Mutating an antibody Fv against a Tachylectin 2 domain-containing protein

Let us begin with the surface that the antibody covered: a patch of strands and adjoining loops on a Tachylectin 2 domain-containing protein from Kitasatospora aureofaciens. The patch was rich in glycine, with aromatic, small polar and charged side chains mixed in.

The target sequence, possibly one domain of the protein, was: MRGARDRGRVALYTGAGDGWTQVRGATDRVFTSRTTLYATDLTTGDIEQYDRGRGTWTRIGGPGATFAATDDHLYGVSPDHSGVFEYTGANGAWTEIGGPVAP

The starting antibody Fv was: VH: QVQLVQSGAEVKKPGASVKVSCKVSGYTFTPRTMHWVRQAPGKGLEWMGGFYSGYGPPIYAQKFQGRVTMTEDTSTDTAYMELSSLRSEDTAVYYCATDRSYFSLGAGFDPWGQGTLVTVSS VL: QSVVTQPPSVSAAPGQKVTISCSGSSSNIGRYNVSWYQQLPGTAPKLLIYDSNKRPSGIPDRFSGSKSGTSATLGITGLQTGDEADYYCGTADYSFREEVFGGGTKLTVL

The predicted pose of the binder on its target:
């Protein structure tokens, strides 16, 4: 999925010419995976996931110290650095996969 | 086992404030998600606020915004909830509870404190 | 206005099965997992079900949970007189950015 952040907004490429469709405002960070798009909210810091079929965003977790997406997975570090978590892919549910990390 | 132990019952006049404490003990305490839930006599559970994913600023239920303050003291492993401008309808048992996960939404609360009865009467 | 709703009461005989419903919307149960709590008289709530269908250690398997669409269900089989309590569902709500509880269901074992 090809997206870009510009001036706190997020857009997806339509696949044709200069075509871009804005899908979100008020974004701090954007993360792309093979099939989906994630963003952190500029005000709350919440991590959200784009549902392309519905054209909506769903909050999937609260703020983290950092997030990272791979082709198929999303990871987050808790704000206190006490654990590393992997998003299960559904229902705002996360699994701890590692313990404390250095700040 | 993690345990949550709350301060004792309080009786207050309308217009006063109350500060309820919740001490975490058992396992090594790391400030995690802490939530406050109240229950008026004969009524259901009402979420007041908490920390959704660790050290971020507290999130307060809209109903209590402006009257509630939630804080933590990690040096004593103690959380606090302060409710100001008390009214008779604030008479309730106030519980602290922990979230099962740092990031998960709707993950469930376990364990709970024993509850603190706050009575507001004139 | 919120939120999630539960029947105010249910009853069944010892040894029987009962279900307790929790009805919500796309802003809560339709997006997030559901938890269930048992509250015995004079005590704090106790977690029975988390992640919609999982039991904490120590909760017997006669307690079960499920969700479908915007509704969730707690099932209790082999009812015992000690199961007489209030039961609450809980979840997150996207629109309000809050945790929410159902209004509670009183279970009477007759």
């Amino acid at each position: 999925m090809r997206g870009a952040r510009d001036r706190g907004r997020v857009a997806l490429y339509t696949g044709a010419g200069d075509g871009w469709t804005q899908v979100r405002g008020a974004t701090d960070r954007v993360f792309t995976s093979r099939t989906t798009l994630y963003a952190t909210d500029l005000t709350t810091g919440d991590i959200e996931q784009y549902d392309r079929g519905r054209g909506t965003w769903t909050r999937i977790g609260g703020p983290g110290a950092t997030f990272a997406a791979t082709d198929d997975h999303l990871y987050g570090v808790s704000p206190d650095h006490s654990g590393v978590f992997e998003y299960t892919g559904a229902n705002g549910a996360w699994t701890e996969i590692g313990g404390p990390v250095a700040p | 086992q993690v345990q949550l132990v709350q301060s004792g019952a309080e009786v207050k006049k309308p217009g006063a404030s109350v500060k309820v404490s919740c001490k975490v003990s058992g396992y090594t305490f790391t400030p995690r998600t802490m939530h406050w839930v109240r229950q008026a006599p004969g009524k259901g559970l009402e979420w007041m606020g908490g920390f959704y994913s660790g050290y971020g600023p507290p999130i307060y239920a809209q109903k209590f915004q402006g009257r509630v303050t939630m804080t933590e003291d990690t040096s004593t492993d103690t959380a606090y909830m302060e409710l100001s401008s008390l009214r008779s309808e604030d008479t309730a048992v106030y519980y602290c509870a922990t979230d099962r996960s740092y990031f998960s939404l709707g993950a469930g609360f376990d364990p709970w404190g024993q509850g603190t009865l706050v009575t507001v009467s004139s | 206005q919120s939120v999630v709703t539960q029947p105010p009461s249910v009853s069944a005989a010892p040894g029987q099965k009962v279900t307790i419903s929790c009805s919500g919307s796309s802003s809560n149960i339709g997006r997030y997992n559901v938890s269930w709590y048992q509250q015995l008289p004079g005590t704090a709530p106790k977690l029975l079900i988390y992640d919609s269908n999982k039991r904490p250690s120590g909760i017997p398997d006669r307690f079960s949970g499920s969700k479908s669409g915007t509704s969730a269900t707690l099932g209790i089989t082999g009812l015992q007189t000690g199961d007489e309590a209030d039961y609450y569902c809980g979840t997150a709500d996207y629109s309000f950015r809050e945790e929410v509880f159902g209004g509670g269901t009183k279970l009477t074992v007759l």

Every structure and binding outcome here came from computational prediction, not from measurement. I will mark antibody residues as heavy or light, numbered sequentially along each chain rather than by an antibody scheme. Each candidate was made from, and compared with, the best design up to that point, which I will call the parent sequence.

1. Heavy p.Leu105Ser with light p.Arg97Pro gave a large predicted loss. In the parent sequence, the CDR-H3 leucine lay against target Arg59, Ile60 and Gly61 and shared a backbone hydrogen bond with target Gly92, while the CDR-L3 arginine formed a salt bridge with target Asp46. The candidate could not be placed reliably on the target. Losing either the hydrophobic cover or the charge pair could explain that, and neither mutation was kept.

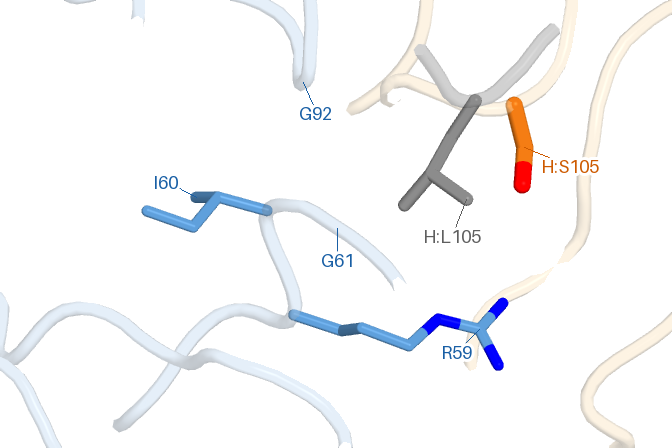
Heavy p.Leu105Ser is overlaid on the parent pose, with the old side chain gray, the new one orange, and target Arg59, Ile60, Gly61 and Gly92 blue. Only one of the repeated predictions is pictured each time, with dashes for its possible hydrogen bonds; only those that persist from model to model count as bonds in the text.

2. Heavy p.Pro31Glu was predicted to bind far more weakly. This CDR-H1 proline had only grazed target Asp80, and with glutamate no dependable complex emerged. A negative charge beside an aspartate may have been repelled, or the loop may have needed proline's rigidity. The parent sequence stood.

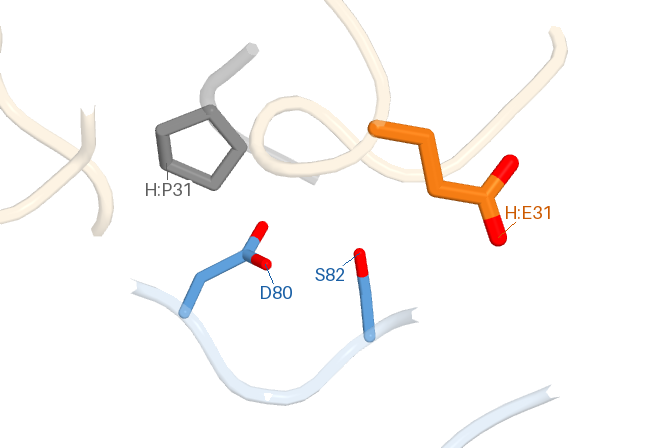
Heavy p.Pro31Glu is overlaid on the parent pose beside target Asp80 and Ser82.

3. Heavy p.Ser101Asn and heavy p.Leu105Ile, both in CDR-H3, were together expected to enhance affinity. Where serine had hardly reached the target, asparagine rested on target Phe85 and hydrogen-bonded to the backbone of target Trp94. Isoleucine kept leucine's contacts, and heavy Pro31 and Phe103 gained contacts with target Ser78 and Pro63, respectively. The amide's longer reach plausibly helped, although the pairing left the credit undivided. Both mutations were carried forward.

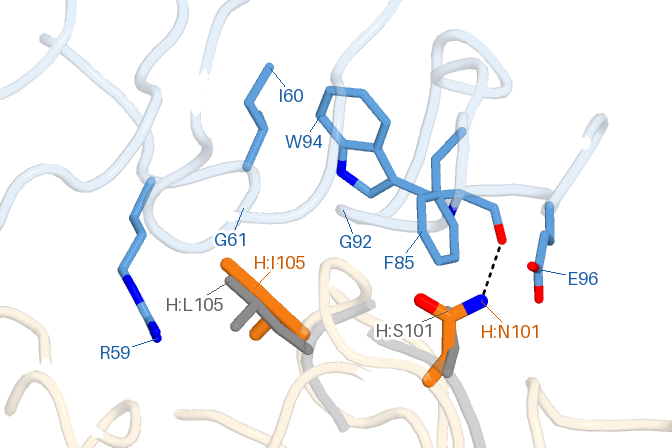
Heavy p.Ser101Asn and p.Leu105Ile appear with target residues including Arg59, Ile60, Phe85 and Trp94.

4. Heavy p.Ser104Arg with light p.Arg31Lys brought a predicted gain. The CDR-H3 serine had hydrogen-bonded to the backbone of target Trp94, whereas arginine merely brushed target Gly92 and Trp94. In CDR-L1, lysine lost the hydrogen bond to target Thr58 and stayed near the like charge of target Arg54. Elsewhere, heavy Pro31 gained packing against target Gly83, and light Arg97 against target Arg59. The mutated residues' own contacts did not explain the gain, but both joined the parent sequence.

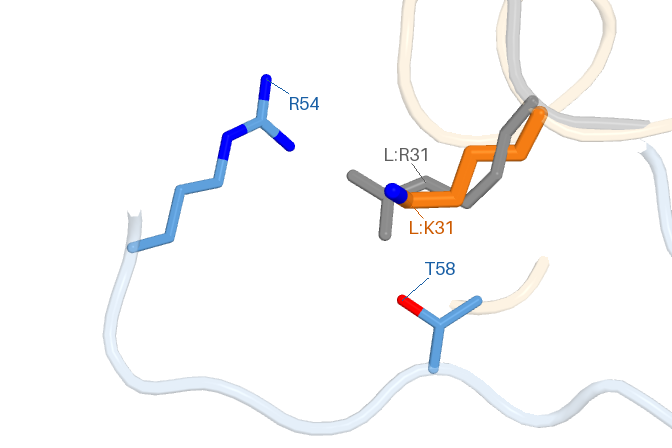
Light p.Arg31Lys is shown with target Arg54 and Thr58.

5. Heavy p.Tyr102Trp with heavy p.Ile105Leu was predicted to diminish binding. Like tyrosine, the CDR-H3 tryptophan hydrogen-bonded to the backbone of target Pro63 and lay against target Ser78, Pro79 and Phe85. Leucine likewise reproduced isoleucine's contacts. The contacts therefore offered no explanation, though a bigger ring or different branching may have fitted less comfortably. The candidate was set aside.

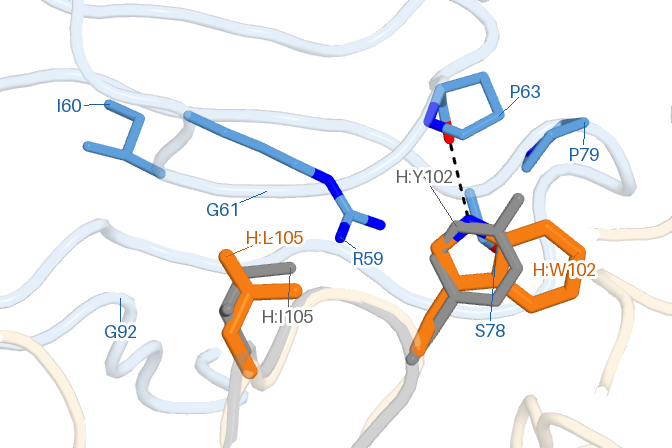
Heavy p.Tyr102Trp and p.Ile105Leu appear with target residues including Arg59, Ile60, Pro63, Ser78 and Pro79.

6. Heavy p.Tyr52Ile was expected to reduce affinity sharply. The CDR-H2 tyrosine had hydrogen-bonded to target Arg59 and covered target Gly62 and Pro63; isoleucine kept only the proline contact. Heavy Pro31 also lost its packing against target Ser82, Gly83 and Phe85, although heavy Ile105 gained some against target Gly92. A short aliphatic side chain apparently could not replace a flat ring tipped with a hydroxyl, so tyrosine stayed.

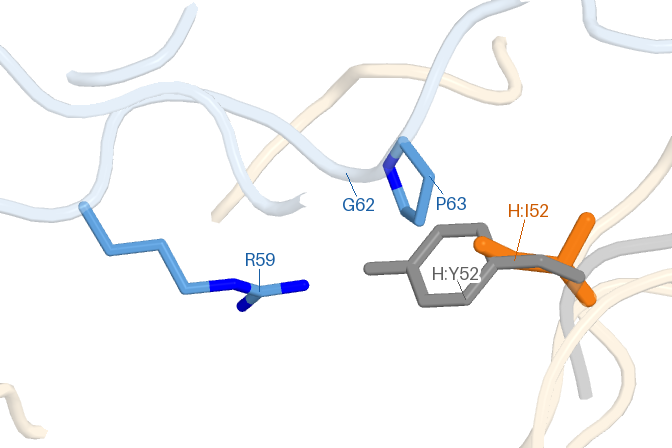
Heavy p.Tyr52Ile is shown with target Arg59, Gly62 and Pro63.

7. Heavy p.Phe103Met produced a large predicted loss. Consider where this CDR-H3 phenylalanine had sat: among target Gly62, Gly64, Phe67, Gly76, Val77, Ser78, Phe85 and Trp94. Glycines let a ring approach the backbone closely, and aromatic neighbors offer it broad nonpolar surfaces. Flexible methionine probably filled that pocket poorly, and its binding geometry remained uncertain. The parent sequence was unchanged.

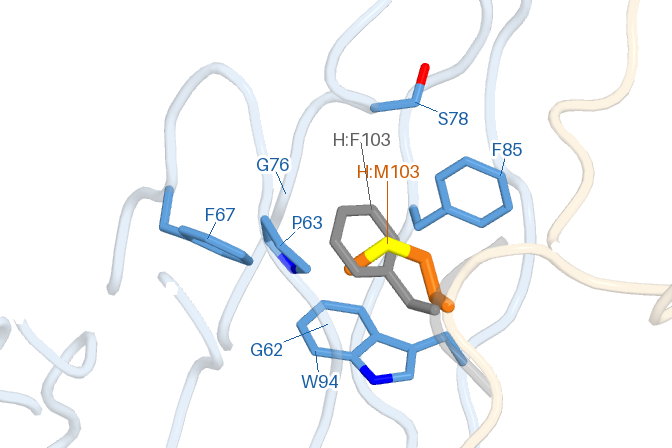
Heavy p.Phe103Met appears among target residues including Phe67, Gly76, Phe85 and Trp94.

8. With heavy p.Phe103Ile, the antibody was predicted to bind much more weakly. No trustworthy arrangement replaced the ring's contacts with target Phe67, Phe85, Trp94 and their neighbors. Isoleucine and methionine are both hydrophobic, so the two results suggested that the pocket also needed phenylalanine's size and flat aromatic shape. Phenylalanine was retained.

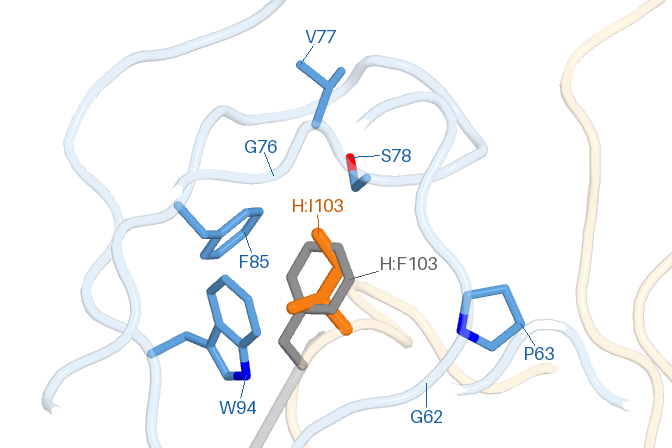
Heavy p.Phe103Ile appears among target residues including Gly76, Val77, Phe85 and Trp94.

9. Heavy p.Pro31Leu with heavy p.Tyr55His was predicted to diminish binding greatly. By now the proline nestled against target Ser78, Ser82, Gly83 and Phe85, but leucine only skimmed the serines. In CDR-H2, histidine kept tyrosine's contacts with target Pro63 and Pro79 while losing target Thr44. Thinner packing at either site may have been responsible, despite new packing of heavy Ile105 against target Gly92. Both mutations were dropped.

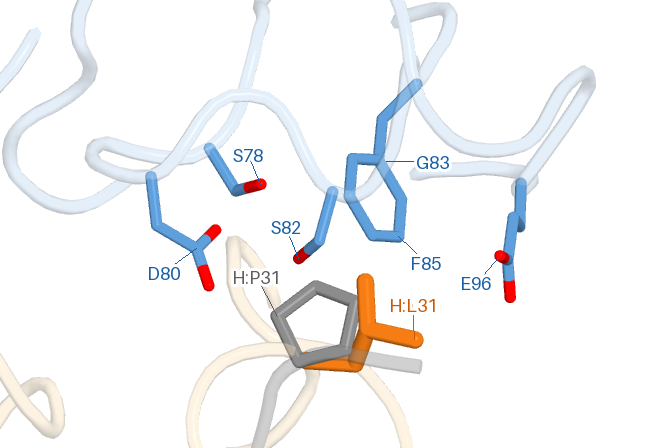
Heavy p.Pro31Leu is shown with target residues including Ser78, Ser82, Gly83 and Phe85.

10. For heavy p.Gly54Trp with heavy p.Tyr55Leu, the result was a large predicted loss. The CDR-H2 glycine had lightly touched target Pro79, and the tyrosine had spanned target Thr44, Pro63 and Pro79. The candidate's position on the target was unresolved. Tryptophan may have crowded the loop, or leucine may have been a poor substitute for the ring. The parent sequence stood.

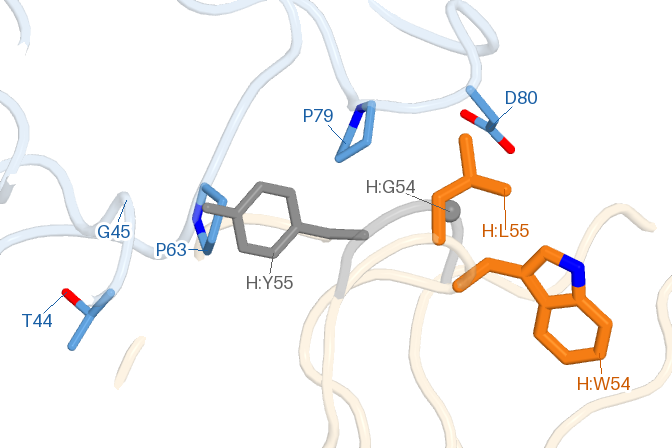
Heavy p.Gly54Trp and p.Tyr55Leu appear with target Thr44, Gly45, Pro63, Pro79 and Asp80.

11. Heavy p.Tyr102Ala was predicted to boost binding. Alanine still met target Ser78 and Phe85, but gave up target Pro79 and the hydrogen bond to the backbone of target Pro63. Notice what happened in CDR-H1: heavy Pro31 lost packing against target Ser78, Ser82 and Gly83, while heavy Thr30 settled against target Ser82 and heavy Arg32 hydrogen-bonded to that serine's side chain and backbone. Removing the ring may have let the neighboring loop seat better. This candidate became the parent sequence.

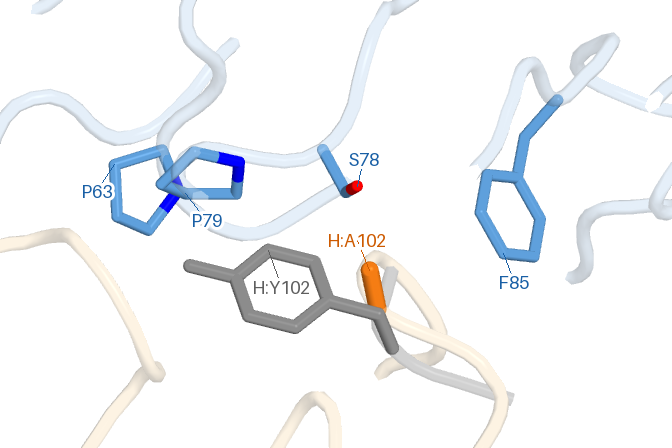
Heavy p.Tyr102Ala is shown with target Pro63, Ser78, Pro79 and Phe85.

12. Heavy p.Ala102His with heavy p.Ile105Val was expected to reduce affinity greatly. Histidine restored the tyrosine-like contacts with target Pro63 and Pro79, and valine kept isoleucine's partners. However, heavy Thr30 and Arg32 lost their packing against target Ser82, and the arginine lost its bond to that backbone. This fitted the idea that a ring at heavy position 102 hindered CDR-H1, though valine may have contributed. Neither mutation was kept.

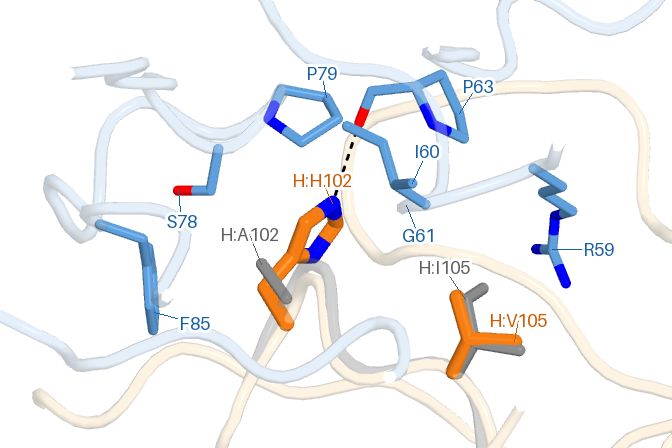
Heavy p.Ala102His and p.Ile105Val appear with target residues including Arg59, Ile60, Pro63, Pro79 and Phe85.

13. The candidate carrying heavy p.Tyr55Phe and heavy p.Ile105Gly was predicted to bind far more weakly. The tyrosine had hydrogen-bonded to the backbone of target Thr44, and the isoleucine had covered target Arg59, Ile60, Gly61 and Gly92. Without a reliable new complex, the cause could only be inferred: phenylalanine lacks the hydroxyl, while glycine removes hydrophobic surface and loosens a loop. The parent sequence was retained.

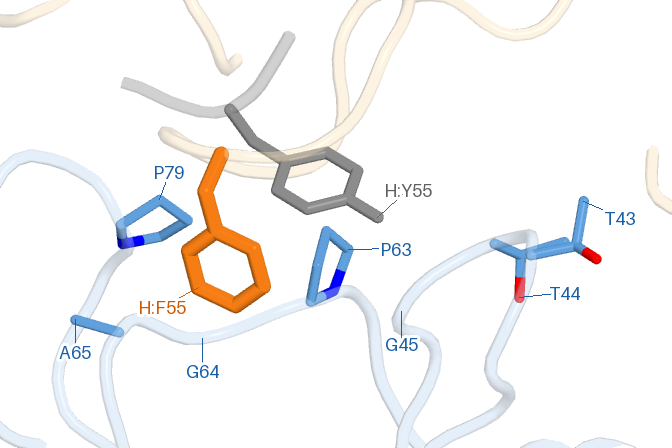
Heavy p.Tyr55Phe is overlaid on the parent pose near target residues including Thr44, Pro63 and Pro79.

14. Heavy p.Tyr27Leu and heavy p.Arg32Thr, both in CDR-H1, gave a steep predicted loss. The tyrosine had made no lasting target contact, but the arginine had bonded to target Ser82, leaned on target Phe85 and formed a salt bridge with target Glu96. No convincing binding mode emerged. Short, neutral threonine probably could not sustain that network, although leucine might also have disturbed the loop. Both were discarded.

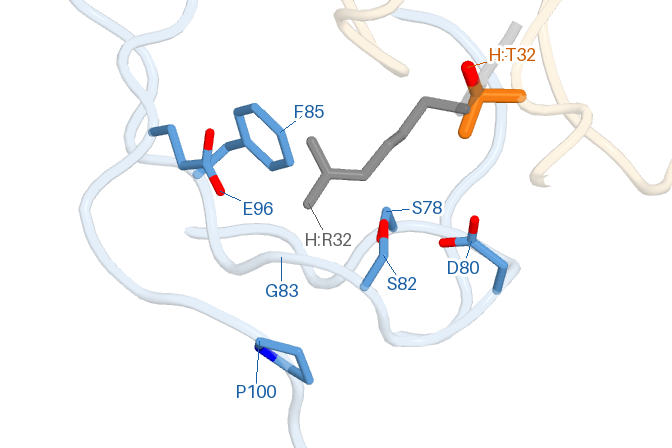
Heavy p.Arg32Thr is shown with target residues including Asp80, Ser82, Phe85 and Glu96.

15. Heavy p.Tyr27Phe with heavy p.Ile105Leu was expected to reduce affinity. Neither ring at heavy position 27 engaged the target steadily. Leucine kept the backbone hydrogen bond with target Gly92 but no longer packed against it, and heavy Phe103 lost its backbone hydrogen bond with target Gly62. As in candidates 3 and 5, the design with isoleucine fared better, perhaps because its branching steadied CDR-H3, but that exchange was never tested alone. The parent sequence stood.

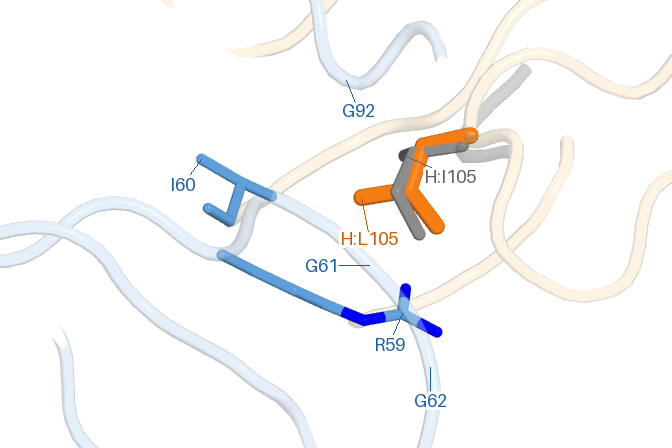
Heavy p.Ile105Leu appears with target Arg59, Ile60, Gly61, Gly62 and Gly92.

16. Heavy p.Gly54Glu with light p.Tyr32Lys was predicted to diminish binding severely. The glycine had grazed target Pro79 and Asp80, and the CDR-L1 tyrosine had hydrogen-bonded to the backbone of target Arg59. The new contacts could not be established with confidence. Each mutation may have brought like charges together, glutamate near the aspartate and lysine near the arginine. Neither was carried forward.

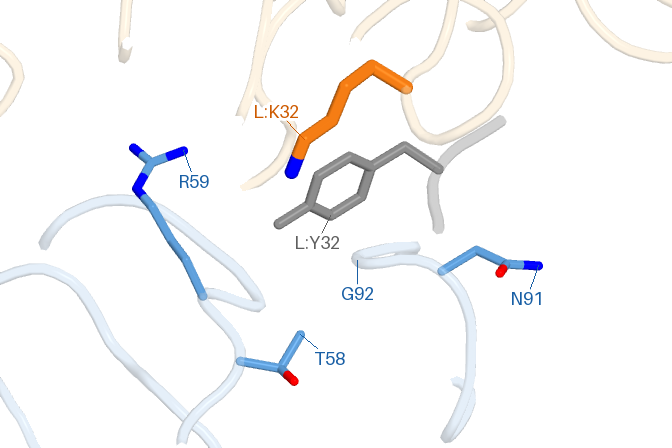
Light p.Tyr32Lys is shown with target Thr58, Arg59, Asn91 and Gly92.

17. Heavy p.Arg32Gln with light p.Tyr32Phe led to a large predicted loss. Glutamine hydrogen-bonded to target Asp80 and Ser82 but lacked arginine's salt bridge to target Glu96 and its packing against target Phe85. Phenylalanine, having no hydroxyl, lost the bond to the backbone of target Arg59. Heavy Ser53 also let go of target Asp80, and heavy Tyr55 lost packing against target Thr44. Either mutation could have been costly, and the candidate was set aside.

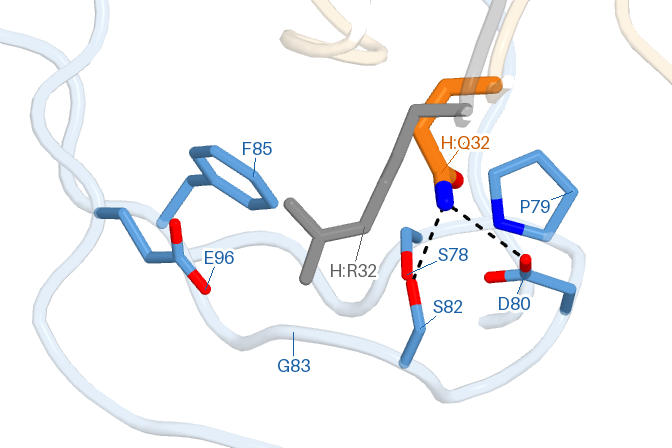
Heavy p.Arg32Gln appears with target residues including Asp80, Ser82, Phe85 and Glu96.

The best design overall was candidate 11, which had a confidently modelled interface and was predicted to bind far more tightly than the starting antibody. It carried heavy p.Ser101Asn, p.Tyr102Ala, p.Ser104Arg and p.Leu105Ile, together with light p.Arg31Lys.

Its sequence was: VH: QVQLVQSGAEVKKPGASVKVSCKVSGYTFTPRTMHWVRQAPGKGLEWMGGFYSGYGPPIYAQKFQGRVTMTEDTSTDTAYMELSSLRSEDTAVYYCATDRNAFRIGAGFDPWGQGTLVTVSS VL: QSVVTQPPSVSAAPGQKVTISCSGSSSNIGKYNVSWYQQLPGTAPKLLIYDSNKRPSGIPDRFSGSKSGTSATLGITGLQTGDEADYYCGTADYSFREEVFGGGTKLTVL

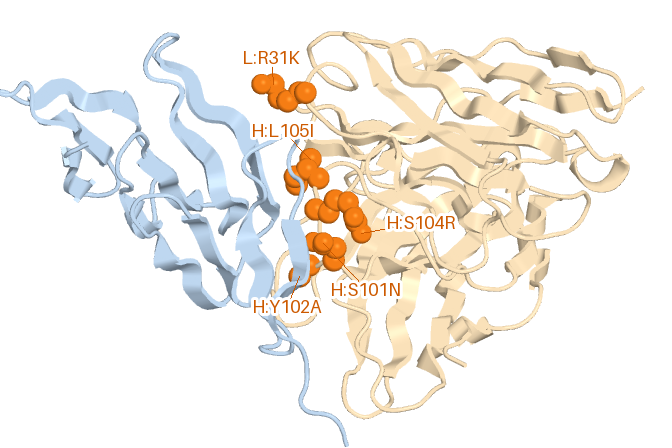
The whole final complex is shown with the target pale blue, the antibody pale orange, and side chains that differ from the start as orange spheres.

So what did this target want from a binder? Most clearly, the predictions favored phenylalanine at heavy 103 in the pocket of glycines and aromatics, tyrosine at heavy 52 reaching target Arg59, and a small residue, alanine, at heavy 102. Proline was also preferred to glutamate at heavy 31. Single mutations supported each of these points.

Paired mutations gave less certain guidance. There the predictions favored asparagine at heavy 101, hydrophobic isoleucine at heavy 105, tyrosines at heavy 55 and light 32 to hydrogen-bond with the target backbone, and arginines at heavy 32 and light 97 facing target Glu96 and Asp46. They disfavored swapping the key rings for nonaromatic side chains, putting bulk or charge in place of heavy Gly54, and bringing acidic residues near target Asp80. At heavy 102, they favored leaving room for the neighboring loop over adding contacts with a larger side chain.